Designing a minibinder against invasion protein IalB

The target is invasion protein IalB from Paracoccaceae, or possibly one domain of it: MKAEAKREGAKRIGARLAAAALALAAAAAAPAQATAQQSTNRVEAFRDWSVFTADAGGPVCWIVTQPQSSVATRSGKPVQVQRGDIYLTVAVRPRQGVNSEIAMVAGYPFRDGSTVKAEVGSRSFELFTEGENAWTYPNDDGEIINAMKAGAAIVMTGVSSRGTTTIDRFSLLGFTDALTSAQTRCK

The starting design is a minibinder of 68 residues in three helices: MKLTEKEKQKKKGLSKRSVFAEFGKLLLKFDKEQKENGGSDDSKPALEKLVEKFTEMLEKAEAAEAAQ

Predicted complex (target, then binder):
Amino acid sequence: MKAEAKREGAKRIGARLAAAALALAAAAAAPAQATAQQSTNRVEAFRDWSVFTADAGGPVCWIVTQPQSSVATRSGKPVQVQRGDIYLTVAVRPRQGVNSEIAMVAGYPFRDGSTVKAEVGSRSFELFTEGENAWTYPNDDGEIINAMKAGAAIVMTGVSSRGTTTIDRFSLLGFTDALTSAQTRCK
Amino acid sequence: MKLTEKEKQKKKGLSKRSVFAEFGKLLLKFDKEQKENGGSDDSKPALEKLVEKFTEMLEKAEAAEAAQ
Repeated sequence: MKAEAKREGAKRIGARLAAAALALAAAAAAPAQATAQQSTNRVEAFRDWSVFTADAGGPVCWIVTQPQSSVATRSGKPVQVQRGDIYLTVAVRPRQGVNSEIAMVAGYPFRDGSTVKAEVGSRSFELFTEGENAWTYPNDDGEIINAMKAGAAIVMTGVSSRGTTTIDRFSLLGFTDALTSAQTRCK
Repeated sequence: MKLTEKEKQKKKGLSKRSVFAEFGKLLLKFDKEQKENGGSDDSKPALEKLVEKFTEMLEKAEAAEAAQ
């Protein structure tokens, strides 16, 4: 006398709603500005060295510093001279086969055929000159880089086209970190 | 009979190497000037112009080396 007809219940919605959809929105945040900043020039500093990047037929990085001190002498006597800006740079351009290209920009024209003496600790290297630039010989780059990683300063001695000797001291504080950053960024 | 190994090394790619050295100098100079000016957005067009100049200098150096 008791019989209950069972009604078909409404389908329960076991909705697999990924409420975690929120995580996706955060990922799409500011892509354009970061990309533009990364594709032109990003400035980073490691103690006394600055890192720059550019895209020029592939990634190119520079690490750059200015001298801590600069003096000029003529006939062994201190002189005051007018110089352009002085830089020590290392370029990393792997797509062009350049792992660490060292250049000094002296702010004056070197005497033709002269060389620059580079001193790091007890080690000494010869750089050749062209115009206002001094360059390491590529076969020396490995030894020079290793010396710079182990040293506190590099001292560059050159002679101008007018016979003035210049002695420029560059800090190597932050050199290893700056070079590593450049080599990581420019592959 | 006099061309040393060092002389061979210094002639290789000198035009292009000079462009990279000059641009590294210009970049550091530009960055210092920007910091003195407080990092204004006005510096972006000037930086883009500098990069365009670098690209032109590099293309010329590459073309000159390829023509040899």

The site is a surface of β-strands bordered by loops. It exposes the target's aromatic Phe52, Trp62, Tyr87, Phe128, Trp135 and Tyr137, interspersed with charged residues such as Arg93, Glu101 and Glu126. The binder's first helix lies against target Tyr137, its second runs across the strands from Trp135 to Phe52, and its third reaches the loop at target Ala56.

All structures and binding outcomes here are computed predictions, not measurements. Each candidate is made from the reference, meaning the best design so far, and is compared with it.

1. With S18D/A21E, computed binding goes down sharply. In the reference, binder Ala21 rests on target Trp135, while binder Ser18 only grazes that ring and target Asn133. The candidate has no reliable pose, so its contacts are unknown. Two carboxylates beside an indole plausibly give up water without finding a compensating charge, though their effects cannot be separated.

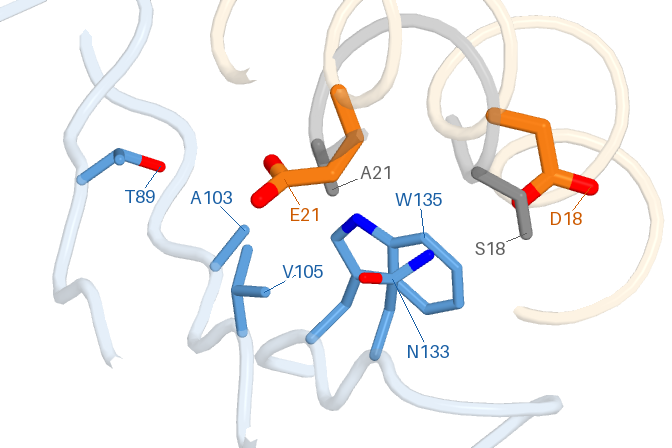
Binder edits S18D/A21E near target Asn133 and Trp135, with old side chains in gray, new ones in orange and target residues in blue. Dashes in these pictures mark polar contacts in a single prediction; the text follows the consensus of the predictions, so the two can differ.

2. R17N/S18H lowers computed binding by a large margin. Binder Arg17, in the second helix, lies against target Trp135 and forms a salt bridge with target Glu101. Asparagine is neutral and probably too short to do either job. The candidate cannot be placed with confidence, however, and the bulkier histidine next door may share in the loss.

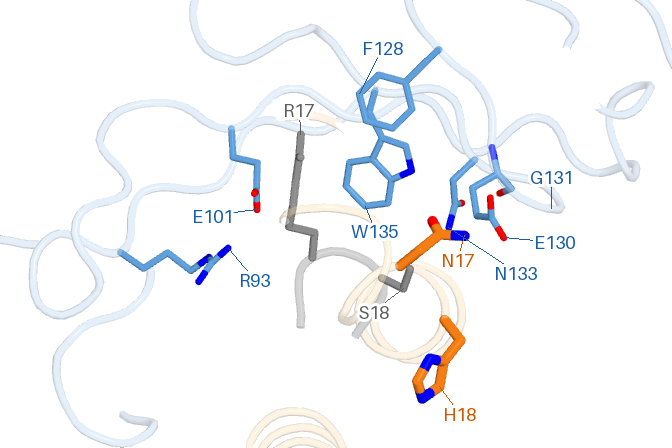
R17N/S18H laid onto the reference pose, near target Glu101, Glu130 and Trp135.

3. Computed binding falls with K10Y/L27F. Binder Lys10 lies along target Phe128 and Tyr137, and binder Leu27 sits against target Phe52 and Trp62. Both edits put a rigid ring where an aliphatic chain already meets aromatic residues. Crowding is a possible cause, but no dependable pose is available to show it.

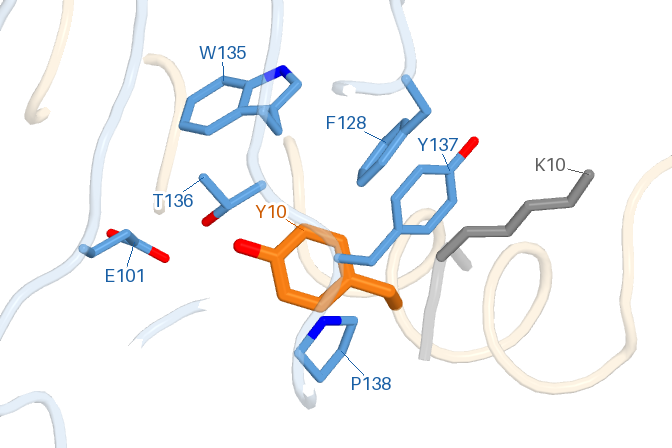
K10Y beside target Phe128, Trp135 and Tyr137.

4. L28I/L58R leaves computed binding about the same. Binder Leu28 touches target Phe52, Val64, Gln66 and Tyr87, of which isoleucine keeps Val64 and Tyr87. Binder position 58 only skims the target loops with either side chain. As the pose shifts, binder Phe23 gains target Ala54, while binder Lys32 loses its hydrogen bond to target Gln66 and binder Phe54 leaves target Trp62. The starting design remains the reference.

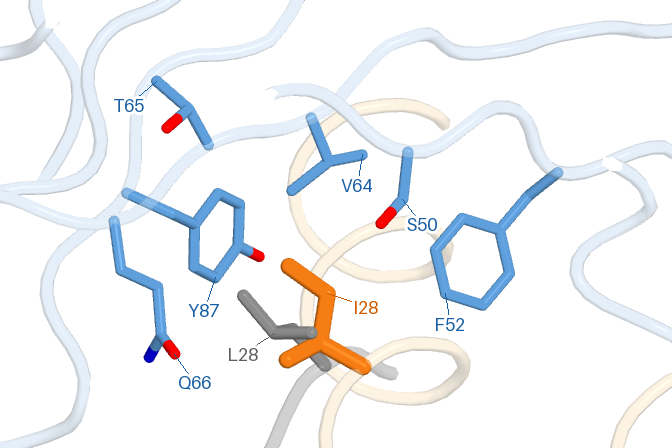
L28I among target Phe52, Val64, Gln66 and Tyr87.

5. For R17H/E62F, computed binding drops steeply, and the binder's placement becomes uncertain. Binder Glu62 has no regular partner in the reference, so suspicion falls mainly on position 17. Histidine is shorter than arginine and mostly uncharged at neutral pH, which would make it a poor replacement in the salt bridge to target Glu101.

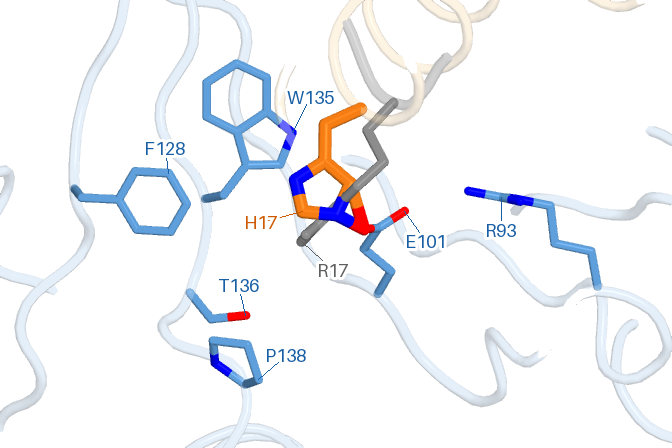
R17H with target Arg93, Glu101 and Trp135.

6. F20L/F23M/K29M brings computed binding down. Binder Phe20 lies against target Val60, Trp62 and Arg93, and binder Phe23 also meets Trp62, whereas binder Lys29 is at the fringe of the interface. The new contacts cannot be read reliably, but removing both rings probably leaves the target's tryptophan less well covered.

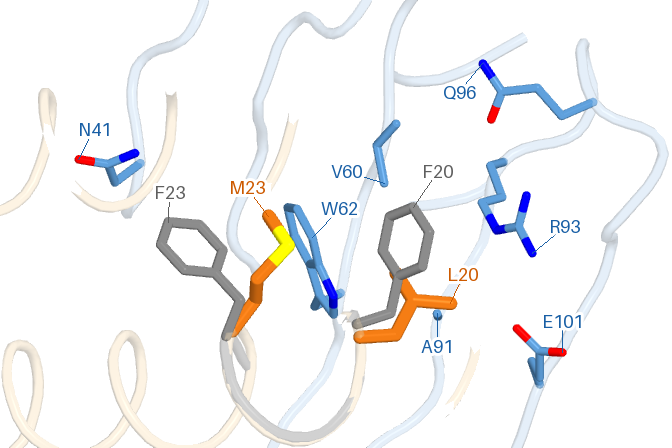
F20L/F23M around target Val60, Trp62 and Arg93.

7. With K16T/K35R, computed binding goes up. Binder Lys16 holds a positive charge close to target Arg93, whereas neutral threonine only brushes Arg93 and Gln96. Relief of that repulsion is the likelier explanation, since binder Arg35 brings a like charge near target Arg42, where lysine had no lasting contact, but neither edit is tested alone. In the shifted pose, binder Phe20 trades target Trp62 for Gln96. Both edits pass into the new reference.

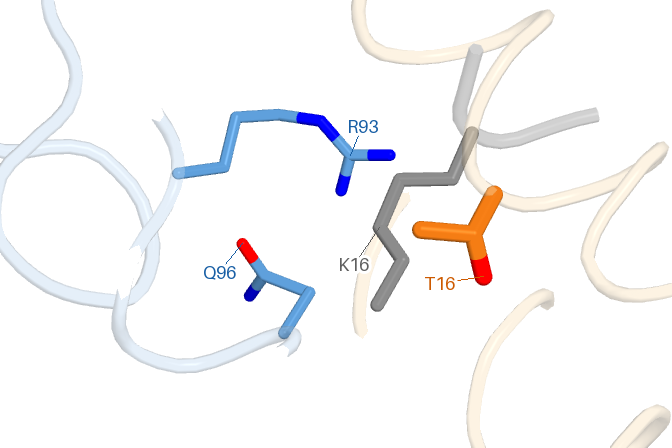
K16T next to target Arg93 and Gln96.

8. G24V/K44E raises computed binding greatly. Binder Gly24, with no side chain, hardly reaches target Trp62, while valine sits against both Trp62 and Tyr87. The pose adjusts, and binder Phe20 returns to target Trp62 and adds Ala91. Binder position 44, previously out of contact, now lightly meets target Thr35 and Gln38. Filling a hollow between aromatic rings seems the main benefit, although a contribution from the charge reversal cannot be excluded. Both edits are carried forward.

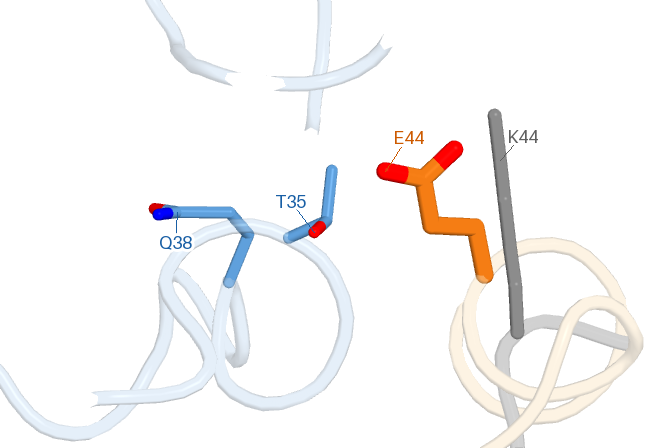
K44E with target Thr35 and Gln38.

9. Computed binding holds roughly steady with L27I/E59Q/E62M, and the reference is kept. Isoleucine at binder position 27 touches target Asn41, Phe52 and Trp62, just as leucine does. In the third helix, Gln59 gives up a faint contact with target Arg95. Binder Glu62 by now has a salt bridge to target Arg95 and a hydrogen bond to Gln96, and methionine merely leans on Gln96. These polar links may be worth little more than the hydration they replace.

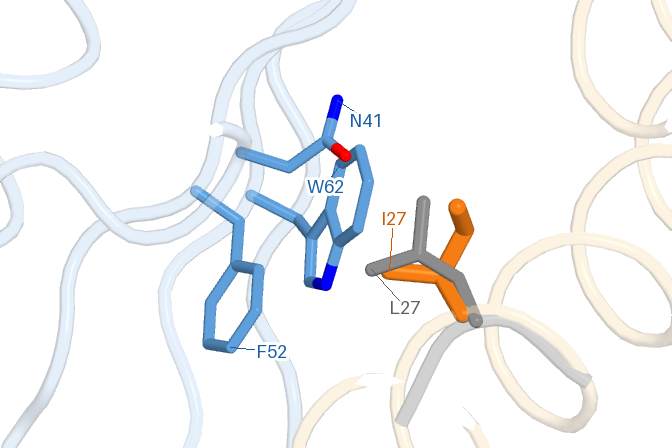
L27I against target Asn41, Phe52 and Trp62.

10. L28N/D31Y makes little difference to computed binding and is not adopted. Binder Leu28 covers target Phe52, Val64 and Tyr87, whereas asparagine only grazes Asp85 and Tyr87. Tyrosine at binder position 31 stays on target Phe52 but forfeits aspartate's salt bridge to Arg42. Binder Arg35 also moves away from that arginine, and binder Leu27 leaves target Asn41 and Phe52. Either gains offset the losses or this end of the helix is tolerant.

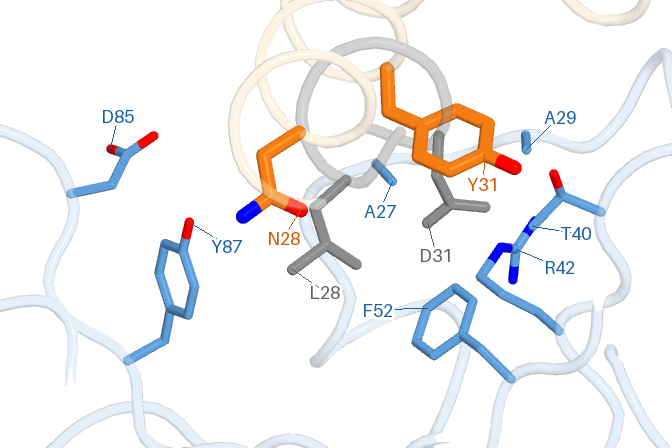
L28N/D31Y near target Arg42, Phe52, Asp85 and Tyr87.

11. S18L/L27D/V51L sends computed binding up. Binder Leu18 settles on target Trp135, which serine scarcely reached. Binder Asp27 loses leucine's contact with target Phe52 but stays against Trp62 and forms a hydrogen bond with Asn41. Position 51 remains marginal, and the shifted pose brings binder Gln34 onto target Thr40. Nonpolar cover for the indole and the new hydrogen bond are both plausible contributors. All three edits join the reference.

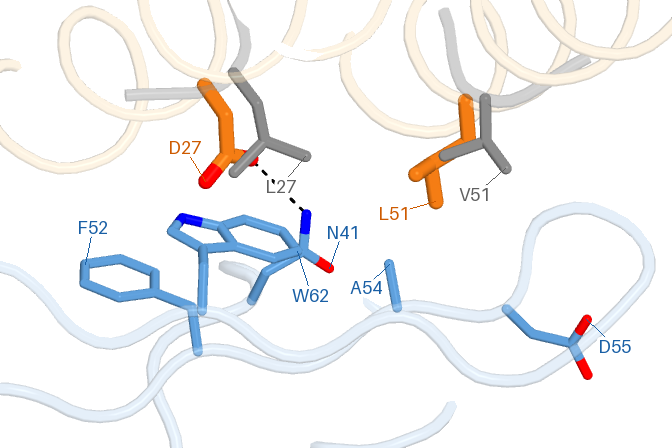
L27D/V51L with target Asn41, Phe52, Ala54 and Trp62.

12. With S40T/S43D/L58E, computed binding goes down. Binder Leu58 rests on target Gln96, and glutamate keeps that contact while adding a hydrogen bond to it and salt bridges to target Arg93 and Arg95. Binder positions 40 and 43 make little or no contact in either design. The pose shifts, bringing binder Leu14 onto target Glu130 and Trp135 but parting binder Thr16 from target Gln96 and breaking the hydrogen bond from binder Asp31 to target Thr40. These largely favorable-looking contacts do not explain the decline.

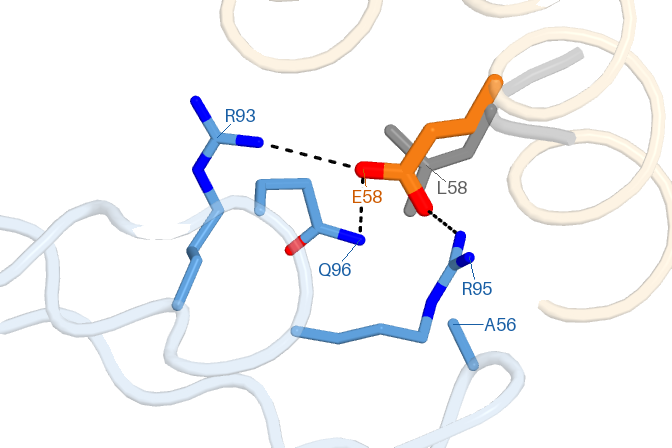
L58E beside target Arg93, Arg95 and Gln96.

13. F20D/E44D reduces computed binding. Binder Phe20 spans target Val60, Trp62, Ala91 and Arg93, while aspartate keeps only Arg93, with which it forms a salt bridge. Binder position 44 stays peripheral, and in the altered pose binder Asp31 loses its salt bridge to target Arg42. The new ion pair apparently cannot repay the removal of a ring from a largely nonpolar patch.

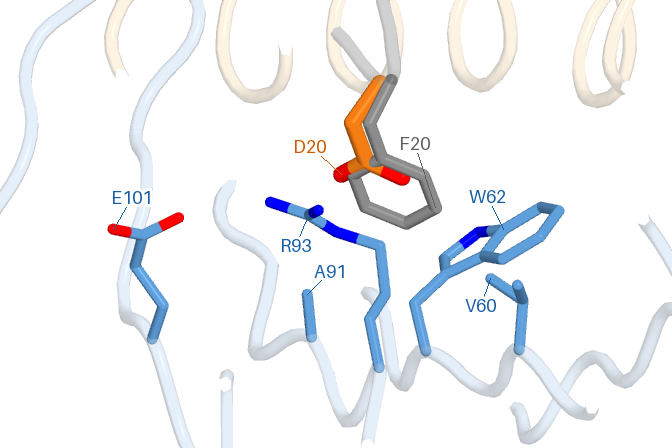
F20D among target Val60, Trp62, Ala91 and Arg93.

14. Computed binding is essentially unchanged by L26A/D27I, so the reference stands. Binder position 26 makes no consistent target contact as leucine or alanine. Binder Ile27 exchanges the hydrogen bond to target Asn41 for contact with Phe52. The pose moves, with binder Leu14 gaining target Trp135 and binder Val24 losing target Tyr87, among other exchanges. Polar and nonpolar options at position 27 appear about equally acceptable.

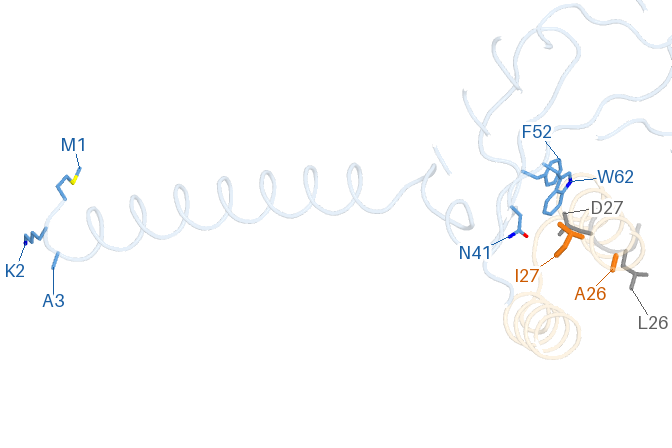
L26A/D27I with target Asn41, Phe52 and Trp62.

15. K10M/R17F/E62D produces a large fall in computed binding, with no trustworthy pose. In the reference, binder Lys10 lies on target Phe128 and Tyr137, binder Arg17 pairs with target Glu101, and binder Glu62 pairs with target Arg95. Phenylalanine might still meet target Trp135, but it offers Glu101 no charge. This is the third steep loss involving Arg17, which suggests that it is an anchor, although other edits accompany it each time.

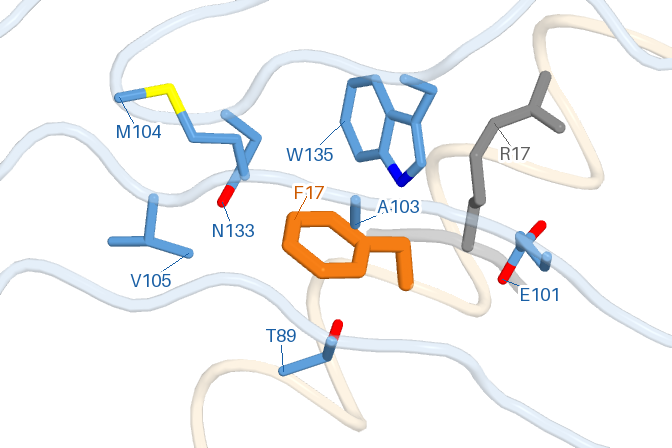
R17F laid onto the reference pose, near target Glu101, Ala103 and Trp135.

16. Under Q9S/L18D/D31N, computed binding declines. Binder Gln9 lies along target Tyr137, Pro138 and Asn139 and hydrogen-bonds to the backbone of Asn139, and the shorter serine keeps none of this. Binder Asp18 abandons target Trp135 and sits near the like charge of Glu130. Binder Asn31 hydrogen-bonds to target Thr40 and Asn41 but lacks the salt bridge to Arg42. In the new pose, binder Lys6 also leaves target Glu126 and Tyr137, so a loosened first helix is probably part of the cost.

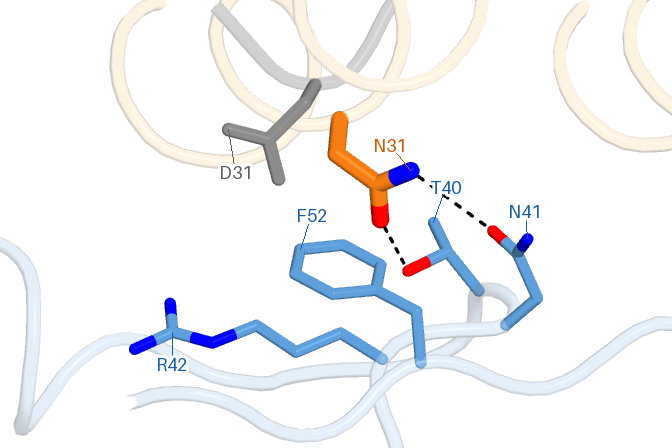
D31N near target Thr40, Asn41, Arg42 and Phe52, with the old binder laid onto the new pose.

17. F23Y/F54V takes computed binding down. Tyrosine at binder position 23 keeps phenylalanine's contact with target Trp62 and adds Ala54. Binder Phe54 rests on target Ala56, which valine fails to reach, although binder Leu51 moves onto it as the pose shifts. The loss may reflect the missing bulk in the third helix, the cost of burying a hydroxyl, or both.

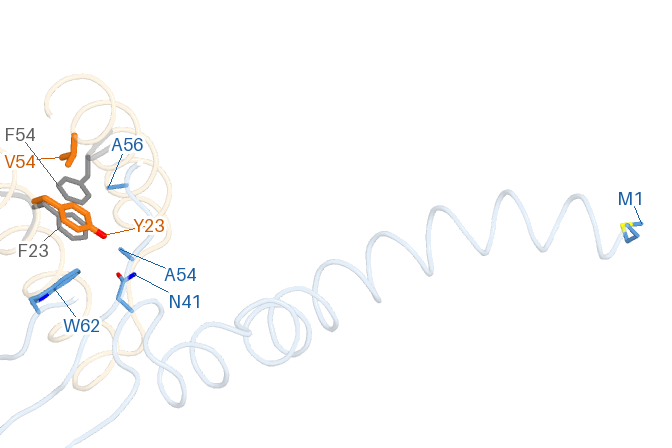
F23Y/F54V with target Ala54, Ala56 and Trp62.

18. K10M/L14R/D27I keeps computed binding about level and is not retained. Binder Met10 lies on target Phe128 and Tyr137 as lysine does, suggesting that the chain matters more there than the charge. Binder Arg14 forms a salt bridge with target Glu130, where leucine had no stable partner, and binder Ile27 again swaps the hydrogen bond to target Asn41 for contact with Phe52. Together with a shift in pose, these changes bring no clear net gain.

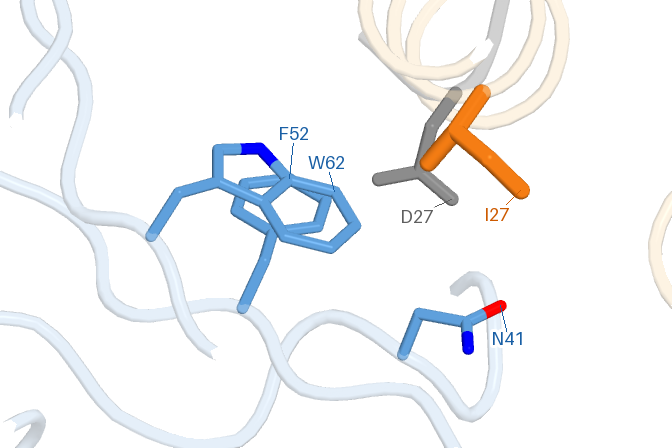
D27I beside target Asn41, Phe52 and Trp62.

The best design overall is candidate 11, which carries K16T/S18L/G24V/L27D/K35R/K44E/V51L relative to the start. Its computed binding is far higher than that of the starting design, and its interface is predicted with confidence.

Its sequence is: MKLTEKEKQKKKGLSTRLVFAEFVKLDLKFDKEQRENGGSDDSEPALEKLLEKFTEMLEKAEAAEAAQ

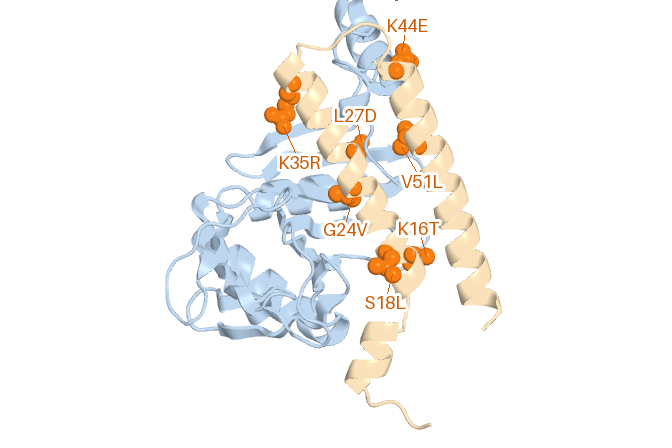
The final complex, with the target in pale blue, the binder in pale orange and the side chains that differ from the start as orange spheres.

The predictions favor a binder whose second helix covers the target's exposed aromatic residues with nonpolar side chains. That means phenylalanines at binder positions 20 and 23 against target Trp62, valine at 24 against Trp62 and Tyr87, and leucine at 18 on Trp135. They also favor arginine at binder position 17, where one side chain meets both target Trp135 and Glu101, and a neutral residue at 16, beside target Arg93. On the flanks, they favor binder Gln9 reaching the backbone of target Asn139, a long flexible chain at position 10 over target Phe128 and Tyr137, and a large residue at 54 on target Ala56. Because the edits come in groups, each of these preferences is an inference.

Binder position 27 accepts leucine, isoleucine or aspartate, and position 28 also appears tolerant. The predictions disfavor replacing binder Arg17, removing the interface phenylalanines, and putting carboxylates at binder positions 18, 20 or 21, next to the target's tryptophans. They give little support to adding salt bridges for their own sake, since candidates with new ones at binder positions 14, 20 and 58 show level or lower computed binding.